# Changing a nanobody's interface with a Serratia leucine rich repeat variant

The target is a leucine rich repeat variant from Serratia, possibly a single domain of it: MINSAKEFITLRESDNPDDYHRAIHEDIHADVWDDVIDNHPDMKVWIIANKNVPLRILKKLVNDQNKDVRFSIAMKRKLDFDLFDKLASDEDYSVRLCIARNKKVPTEILKKLSNDHEETIREVANQKLGN

The starting nanobody, numbered sequentially along its chain, is: QVQLQESGGGLVQAGGSLRLSCAASGRTLFISAMGWFRQAPGKEREFVAAIKLRSGETKYVDSVKGRFTISRDNSKNTVYLEMNSLKPEDTAVYYCGALLANEENTTDPDEYYYWGQGTQVTVSS

In silico complex, binder last:
Amino acid sequence: MINSAKEFITLRESDNPDDYHRAIHEDIHADVWDDVIDNHPDMKVWIIANKNVPLRILKKLVNDQNKDVRFSIAMKRKLDFDLFDKLASDEDYSVRLCIARNKKVPTEILKKLSNDHEETIREVANQKLGN
Amino acid sequence: QVQLQESGGGLVQAGGSLRLSCAASGRTLFISAMGWFRQAPGKEREFVAAIKLRSGETKYVDSVKGRFTISRDNSKNTVYLEMNSLKPEDTAVYYCGALLANEENTTDPDEYYYWGQGTQVTVSS
């Protein structure tokens, strides 16, 4: 278990493959999520990459001003419908495309994206819908 | 968005060599690995080689081991495939793919998020 923000950052920034495998797969103590988000904003994208990231952390960060943070959320497969819906309406083209390509995207969200103003997003959505 | 640009394909005699390049541009922050896949007419895209960009760990399909070498230049966001002792059965369109940080299986084409448009490699007998 990762027990501090300092430990998480050390593991994520290590050149040792075992260390950043730990950063991705190990459980993170409940207090550490909020400490990283509040005090280490450059690490938000990397703590989201951890396989055990709670849904509440994804919901806390879904409106982050940094499109890379929102993109990292869009890559997660454990999103609920509200997160899919929110990110499918994201101002950033790359975030919306990531949702269209997400393997767990709901059909209703694909129908929404089939009307997106960007042609590439419409094409991906229609292909997955079978249109 | 990420764009992948392959280069270095062409026509070569059996036993010859080619060097493929794949340059990644755009929002490359989340790319964790890059790989080469190939597709002959009427066949599925098959794994050739991959490299994890941070560790340098490589994987190859058995049919190319000892003949092909994948390498990376992280300062240029570029991977290379050195292809030696080429055989007619190596003839295919070679595609570069990029694996995002949320995926770990470098040999599965369905896990790759971005693809280049491909470069033709033709090995004549």

All structures and effects on binding described here are computed predictions, not measurements.

## Mutant 1

Changing N to L at position 102 and Y to R at position 113, both in the binder's CDR3 loop, makes predicted binding much weaker.

In the parent sequence, meaning the best design so far, N102 hydrogen bonds through its backbone to target K51. It also rests against target M75 and bonds to that residue's backbone. Binder Y113 lies against target R101 and forms a backbone hydrogen bond with it. The mutant cannot be placed reliably on the target. Leucine has no polar side chain group, and arginine may repel R101, so either change could be responsible. Neither is kept.

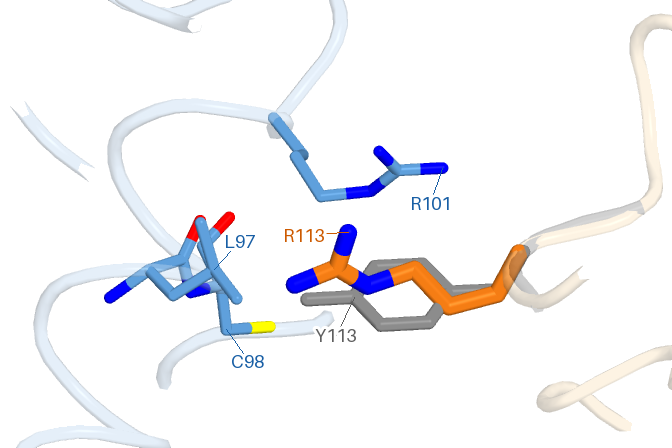
Y to R at position 113 is overlaid on the parent's pose near target L97, C98 and R101, with the old side chain gray, the new one orange and target residues blue. Dashes in these pictures mark polar contacts in a single prediction; the description keeps to bonds found in a majority of the models.

## Mutant 2

Predicted affinity after changing N to W at position 102 and D to Y at position 110 is greatly reduced.

Both CDR3 changes replace a small polar side chain with a large aromatic one. In the parent sequence, N102 bonds to target K51 and M75, while D110 only grazes target K103. No dependable bound arrangement emerges, so there are no new contacts to explain the loss. Both changes are dropped.

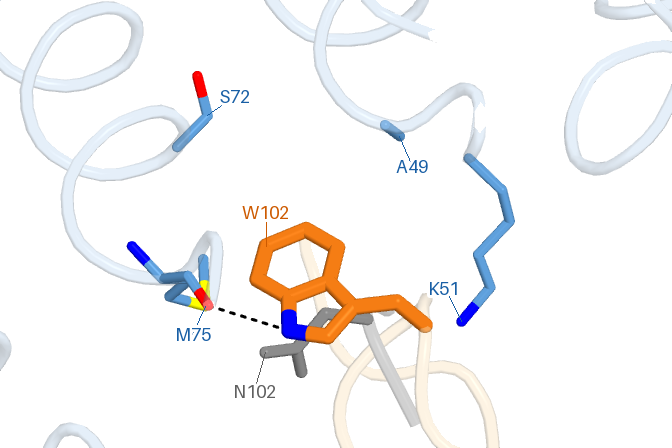
N to W at position 102 is shown with target A49, K51, S72 and M75.

## Mutant 3

The thing to know about N to W at position 102 alone is that it weakens the modelled interaction with the target.

Tryptophan keeps the backbone bond to target K51 and spreads across target A49, F71, S72 and M75. However, the hydrogen bond to the M75 backbone disappears, and binder F30 loses its contact with M75 as binder Y113 gains one. The added bulk apparently disturbs more than it contributes, and the parent sequence stands. The loss is smaller than in mutant 2, suggesting that tyrosine at position 110 adds to the damage there.

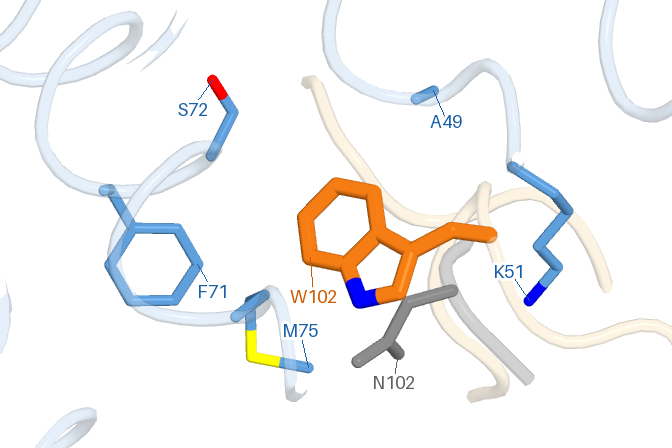
N to W at position 102 is shown with target A49, K51, F71, S72 and M75.

## Mutant 4

Scoring R to Y at position 54 with E to Q at position 103 suggests much poorer binding to the target.

Binder R54, in CDR2, hydrogen bonds to the backbone of target R12, E13 and S14 and leans on E13 and Y20. Arginine suits such a helix end, where carbonyl oxygens are exposed. Binder E103 forms a salt bridge with target R77. The mutant removes both charges and has no trustworthy docked position, leaving the share of each change unknown. It is discarded.

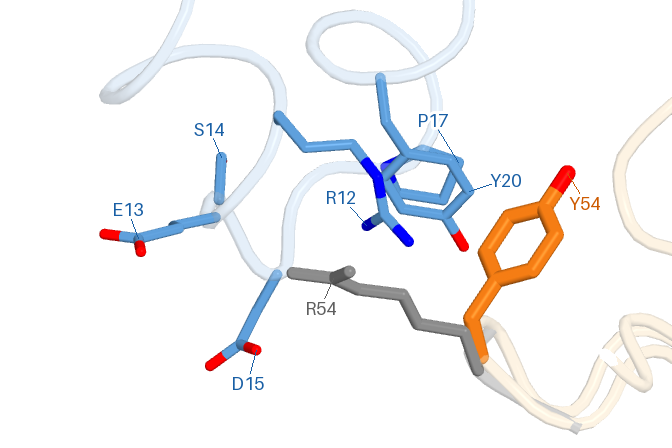
R to Y at position 54 is overlaid on the parent's pose near target R12, E13, S14 and Y20.

## Mutant 5

With F to A at position 30, predicted affinity sinks far below that of the parent sequence.

Binder F30, in CDR1, nestles among target V45, W46, D68, F71, S72 and M75, a largely hydrophobic patch. Alanine removes the whole ring, and the nanobody no longer settles convincingly on the target. Because this is a single change, it points to F30 as an anchor of the interface. Phenylalanine stays.

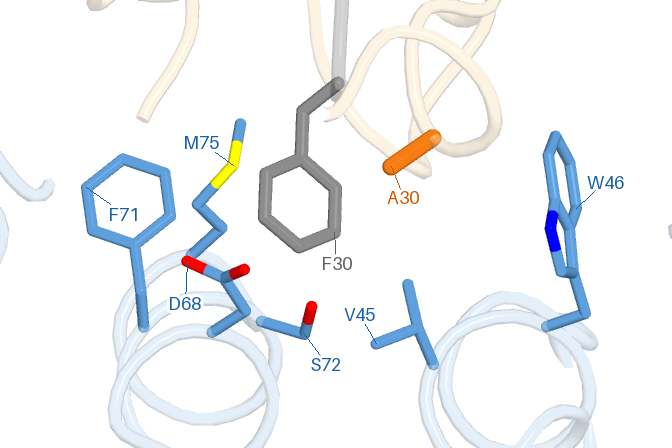
F to A at position 30 is shown with target V45, W46, F71 and M75.

## Mutant 6

Changing F to W at position 30 and Y to E at position 114 makes computed binding weaker.

Tryptophan occupies the same patch as phenylalanine but loses contact with target W46. In CDR3, binder Y114 only brushes target F71, whereas E114 forms a salt bridge with target R101. Meanwhile, neighboring binder Y113 loses its backbone bond to R101. The new salt bridge seems not to repay these losses, although the two changes cannot be judged separately. Neither is retained.

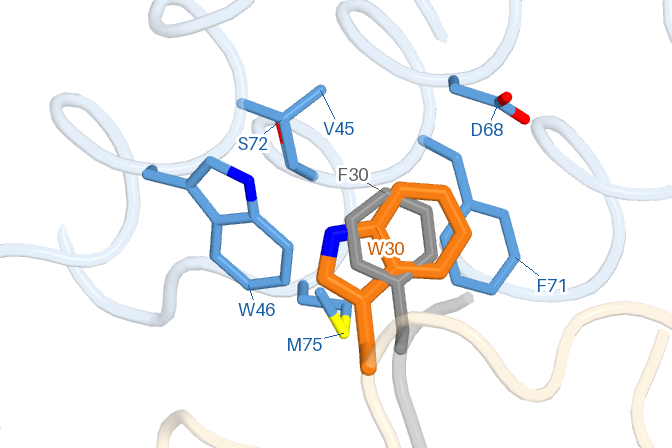
F to W at position 30 is shown with target V45, W46, F71 and M75.

## Mutant 7

Expected affinity after changing S to V at position 55 and Y to F at position 114 is reduced.

In CDR2, valine preserves serine's contact with target P17, but the backbone hydrogen bond to target Y20 is gone. Binder residue 114 remains marginal, now skimming target R101 instead of F71. Binder R27 gains a bond to the backbone of target K67 and a contact with F71. These mixed shifts do not clearly explain the decline, and the parent sequence is kept.

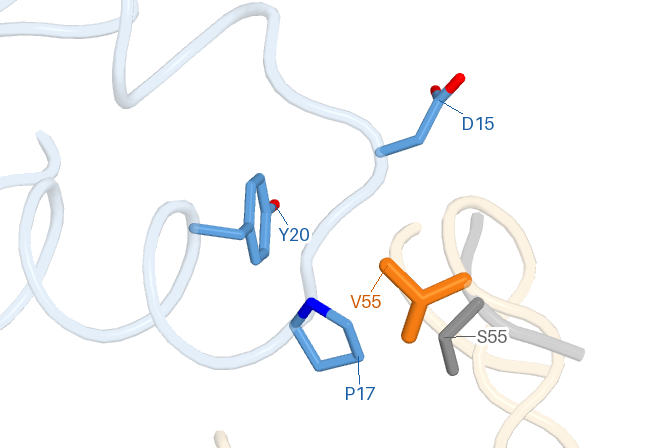
S to V at position 55 is shown with target D15, P17 and Y20.

## Mutant 8

The thing to know about L to Q at position 29 with E to Y at position 104 is that the pair greatly weakens the predicted interaction.

Binder L29 sits against target W46 and D68, beside the F30 anchor, and binder E104 hydrogen bonds to target H25. Glutamine may be too polar to cover W46, and tyrosine may fit poorly by H25. The mutant's placement is too uncertain to test either idea, and both changes are dropped.

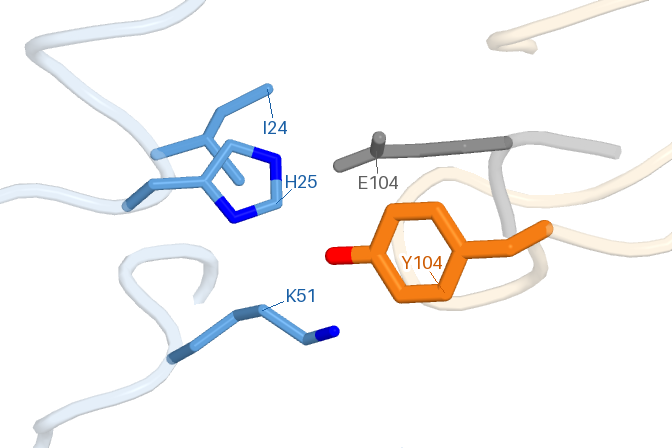
E to Y at position 104 is shown with target I24, H25 and K51.

## Mutant 9

Modelling N to D at position 102 suggests poorer binding to the target.

Aspartate keeps the backbone bond to target K51, forms salt bridges with target K51 and K76, and rests against K76. Binder E111 also gains a salt bridge with target R77. Yet both the packing and the hydrogen bond with target M75 vanish. Aspartate lacks asparagine's amide donor, and tryptophan loses the same bond in mutant 3, so this bond plausibly matters more than the added charge pairs. Asparagine stays.

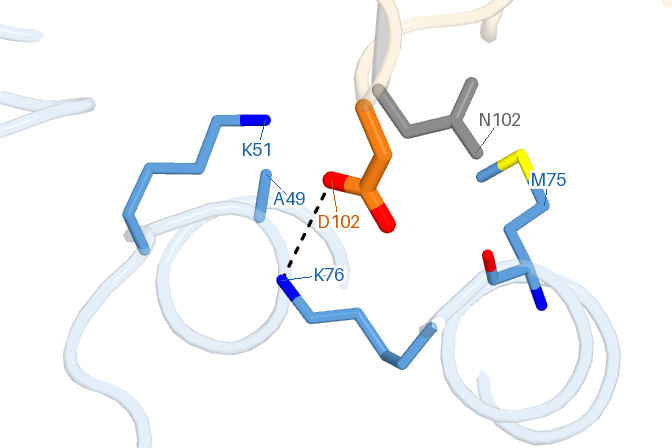
N to D at position 102 is shown with target K51, M75 and K76.

## Mutant 10

With R to W at position 54, affinity is expected to fall below that of the parent sequence.

Tryptophan lies against target P17 and Y20 but makes none of arginine's hydrogen bonds to the backbone of target R12, E13 and S14. It does remove a positive charge close to target R12. Those bonds appear to be worth more than that relief and the new packing, so arginine stays.

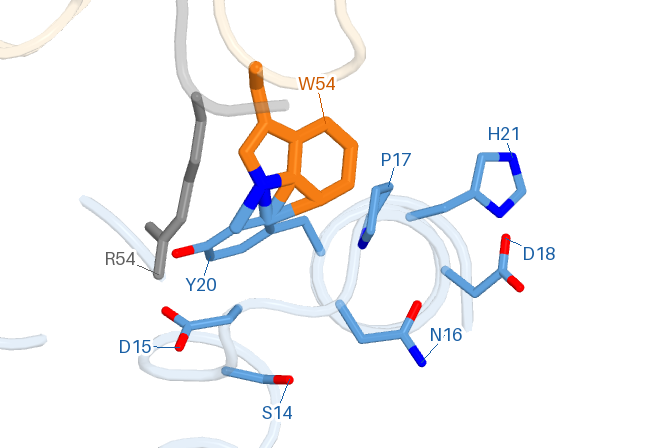
R to W at position 54 is shown with target S14, P17 and Y20.

## Mutant 11

Changing R to D at position 27 and D to S at position 110 makes predicted binding stronger.

Binder R27, in CDR1, forms salt bridges with target D68 and D92 but presses against the positively charged target K67. Aspartate gives up those bridges and pairs with K67 instead. Binder position 110 only grazes target K103 before and after. Turning repulsion at K67 into attraction is a reasonable explanation, though neither change is tested alone. Both enter the parent sequence.

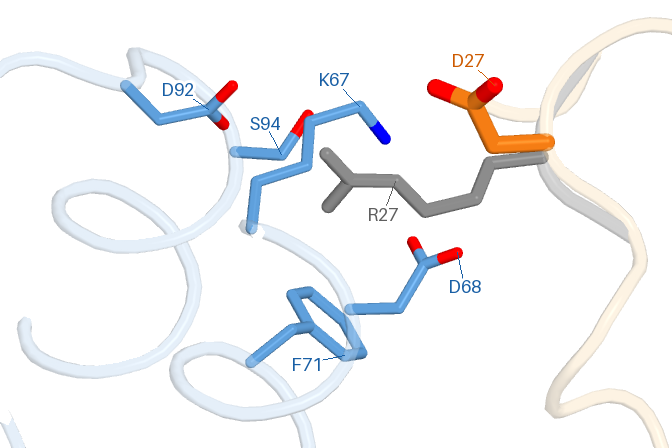
R to D at position 27 is shown with target K67, D68 and D92.

## Mutant 12

Computed affinity after changing S to N at position 110 is essentially unchanged.

Serine scarcely reaches target K103, while the asparagine mutant hydrogen bonds to it through the binder backbone. A bond at the fringe of an interface competes with water, which may be why it adds so little. The parent sequence keeps serine.

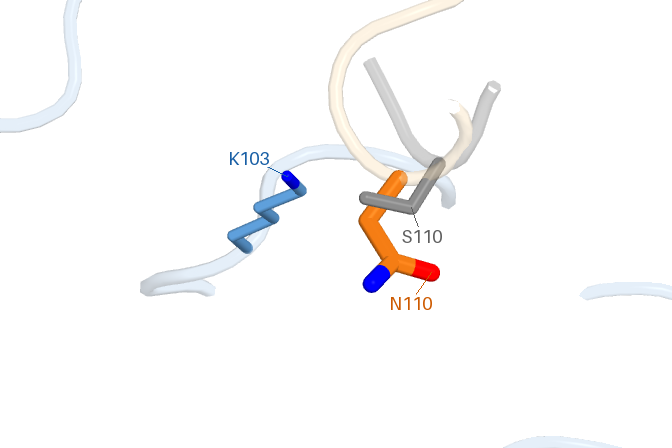
S to N at position 110 is shown with target K103.

## Mutant 13

The thing to know about S to L at position 55 is that it strengthens the modelled interaction.

In the current parent sequence, S55 touches target P17 and already lacks the earlier bond to target Y20. Leucine keeps the P17 contact and extends to target D15, probably covering more of this loop. The shorter valine in mutant 7 makes no such contact with D15, although that mutant has a different parent and a second change. Leucine is carried forward.

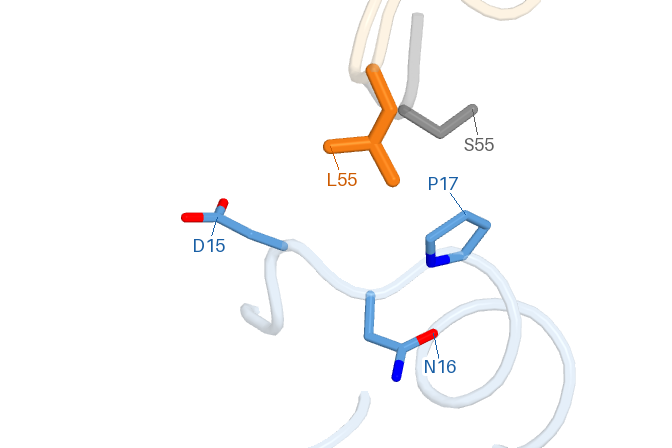
S to L at position 55 is shown with target D15, N16 and P17.

## Mutant 14

Modelling L to I at position 100 with E to Q at position 103 suggests much poorer binding.

Binder L100 contacts target F71 and M75, whereas isoleucine reaches only M75. Glutamine reduces the salt bridge with target R77 to a hydrogen bond. Elsewhere, binder F30, R54 and L55 lose contact with target W46, E13 and D15, respectively, while binder E104 gains a salt bridge with target K51. Together, two conservative changes seem to shift the seating of all three loops. Neither is kept.

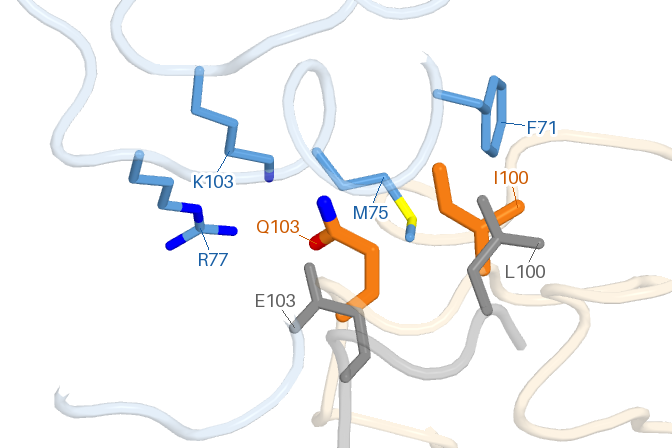
L to I at position 100 and E to Q at position 103 are shown with target F71, M75, R77 and K103.

## Mutant 15

With F to Y at position 30 and L to D at position 55, predicted affinity sinks far below that of the parent sequence.

Tyrosine brings a hydroxyl to the hydrophobic patch around target W46 and F71. Aspartate replaces leucine's packing against target D15 and P17 with a charge that D15 may repel. Either could be costly, but no reliable complex is available to distinguish them. The parent sequence stands.

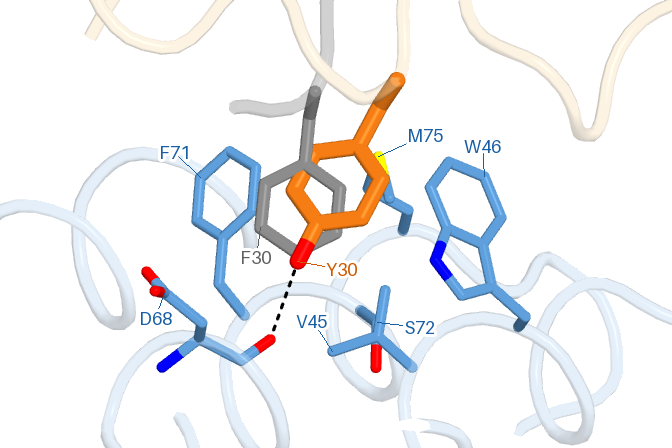
F to Y at position 30 is shown with target V45, W46, F71 and M75.

## The resulting design

The best design carries R to D at position 27, S to L at position 55 and D to S at position 110. Its interface is modelled with confidence, and it is predicted to bind far better than the starting nanobody.

Its sequence is: QVQLQESGGGLVQAGGSLRLSCAASGDTLFISAMGWFRQAPGKEREFVAAIKLRLGETKYVDSVKGRFTISRDNSKNTVYLEMNSLKPEDTAVYYCGALLANEENTTDPSEYYYWGQGTQVTVSS

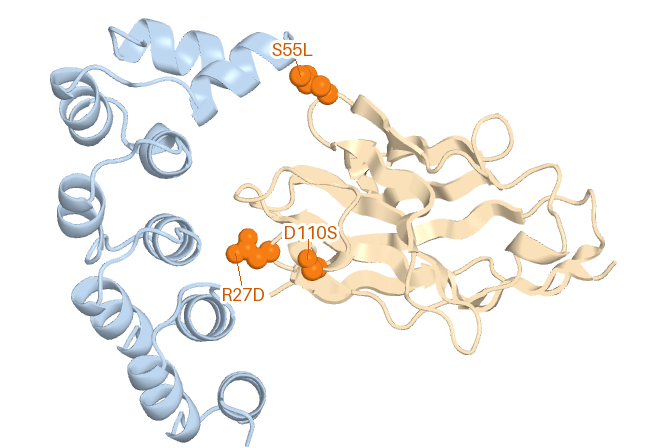
The whole complex shows the target in pale blue and the binder in pale orange, with side chains that differ from the start as orange spheres.

## What this target wants from a binder

The predictions favor a hydrophobic center, with binder F30 in the patch formed by target V45, W46, F71 and M75, supported by binder L29 and L100. Around it they favor specific hydrogen bond donors: arginine at position 54 for the backbone of target R12 to S14, and asparagine at position 102 for the backbone of target M75. Binder E103, E104 and Y113 engage target R77, H25 and R101, though their individual importance is not isolated.

At the edges, the predictions favor leucine at position 55 against target D15 and P17, and aspartate at position 27 facing target K67, combined with serine at position 110, where asparagine does about as well.

They argue against removing the ring at position 30, placing tryptophan at 54 or 102, or placing aspartate at 102. Larger rings at 30 and glutamine at 103 are also suspect, though seen only in double mutants. Extra packing or salt bridges are poor trades here when they cost an existing hydrogen bond to the target's backbone.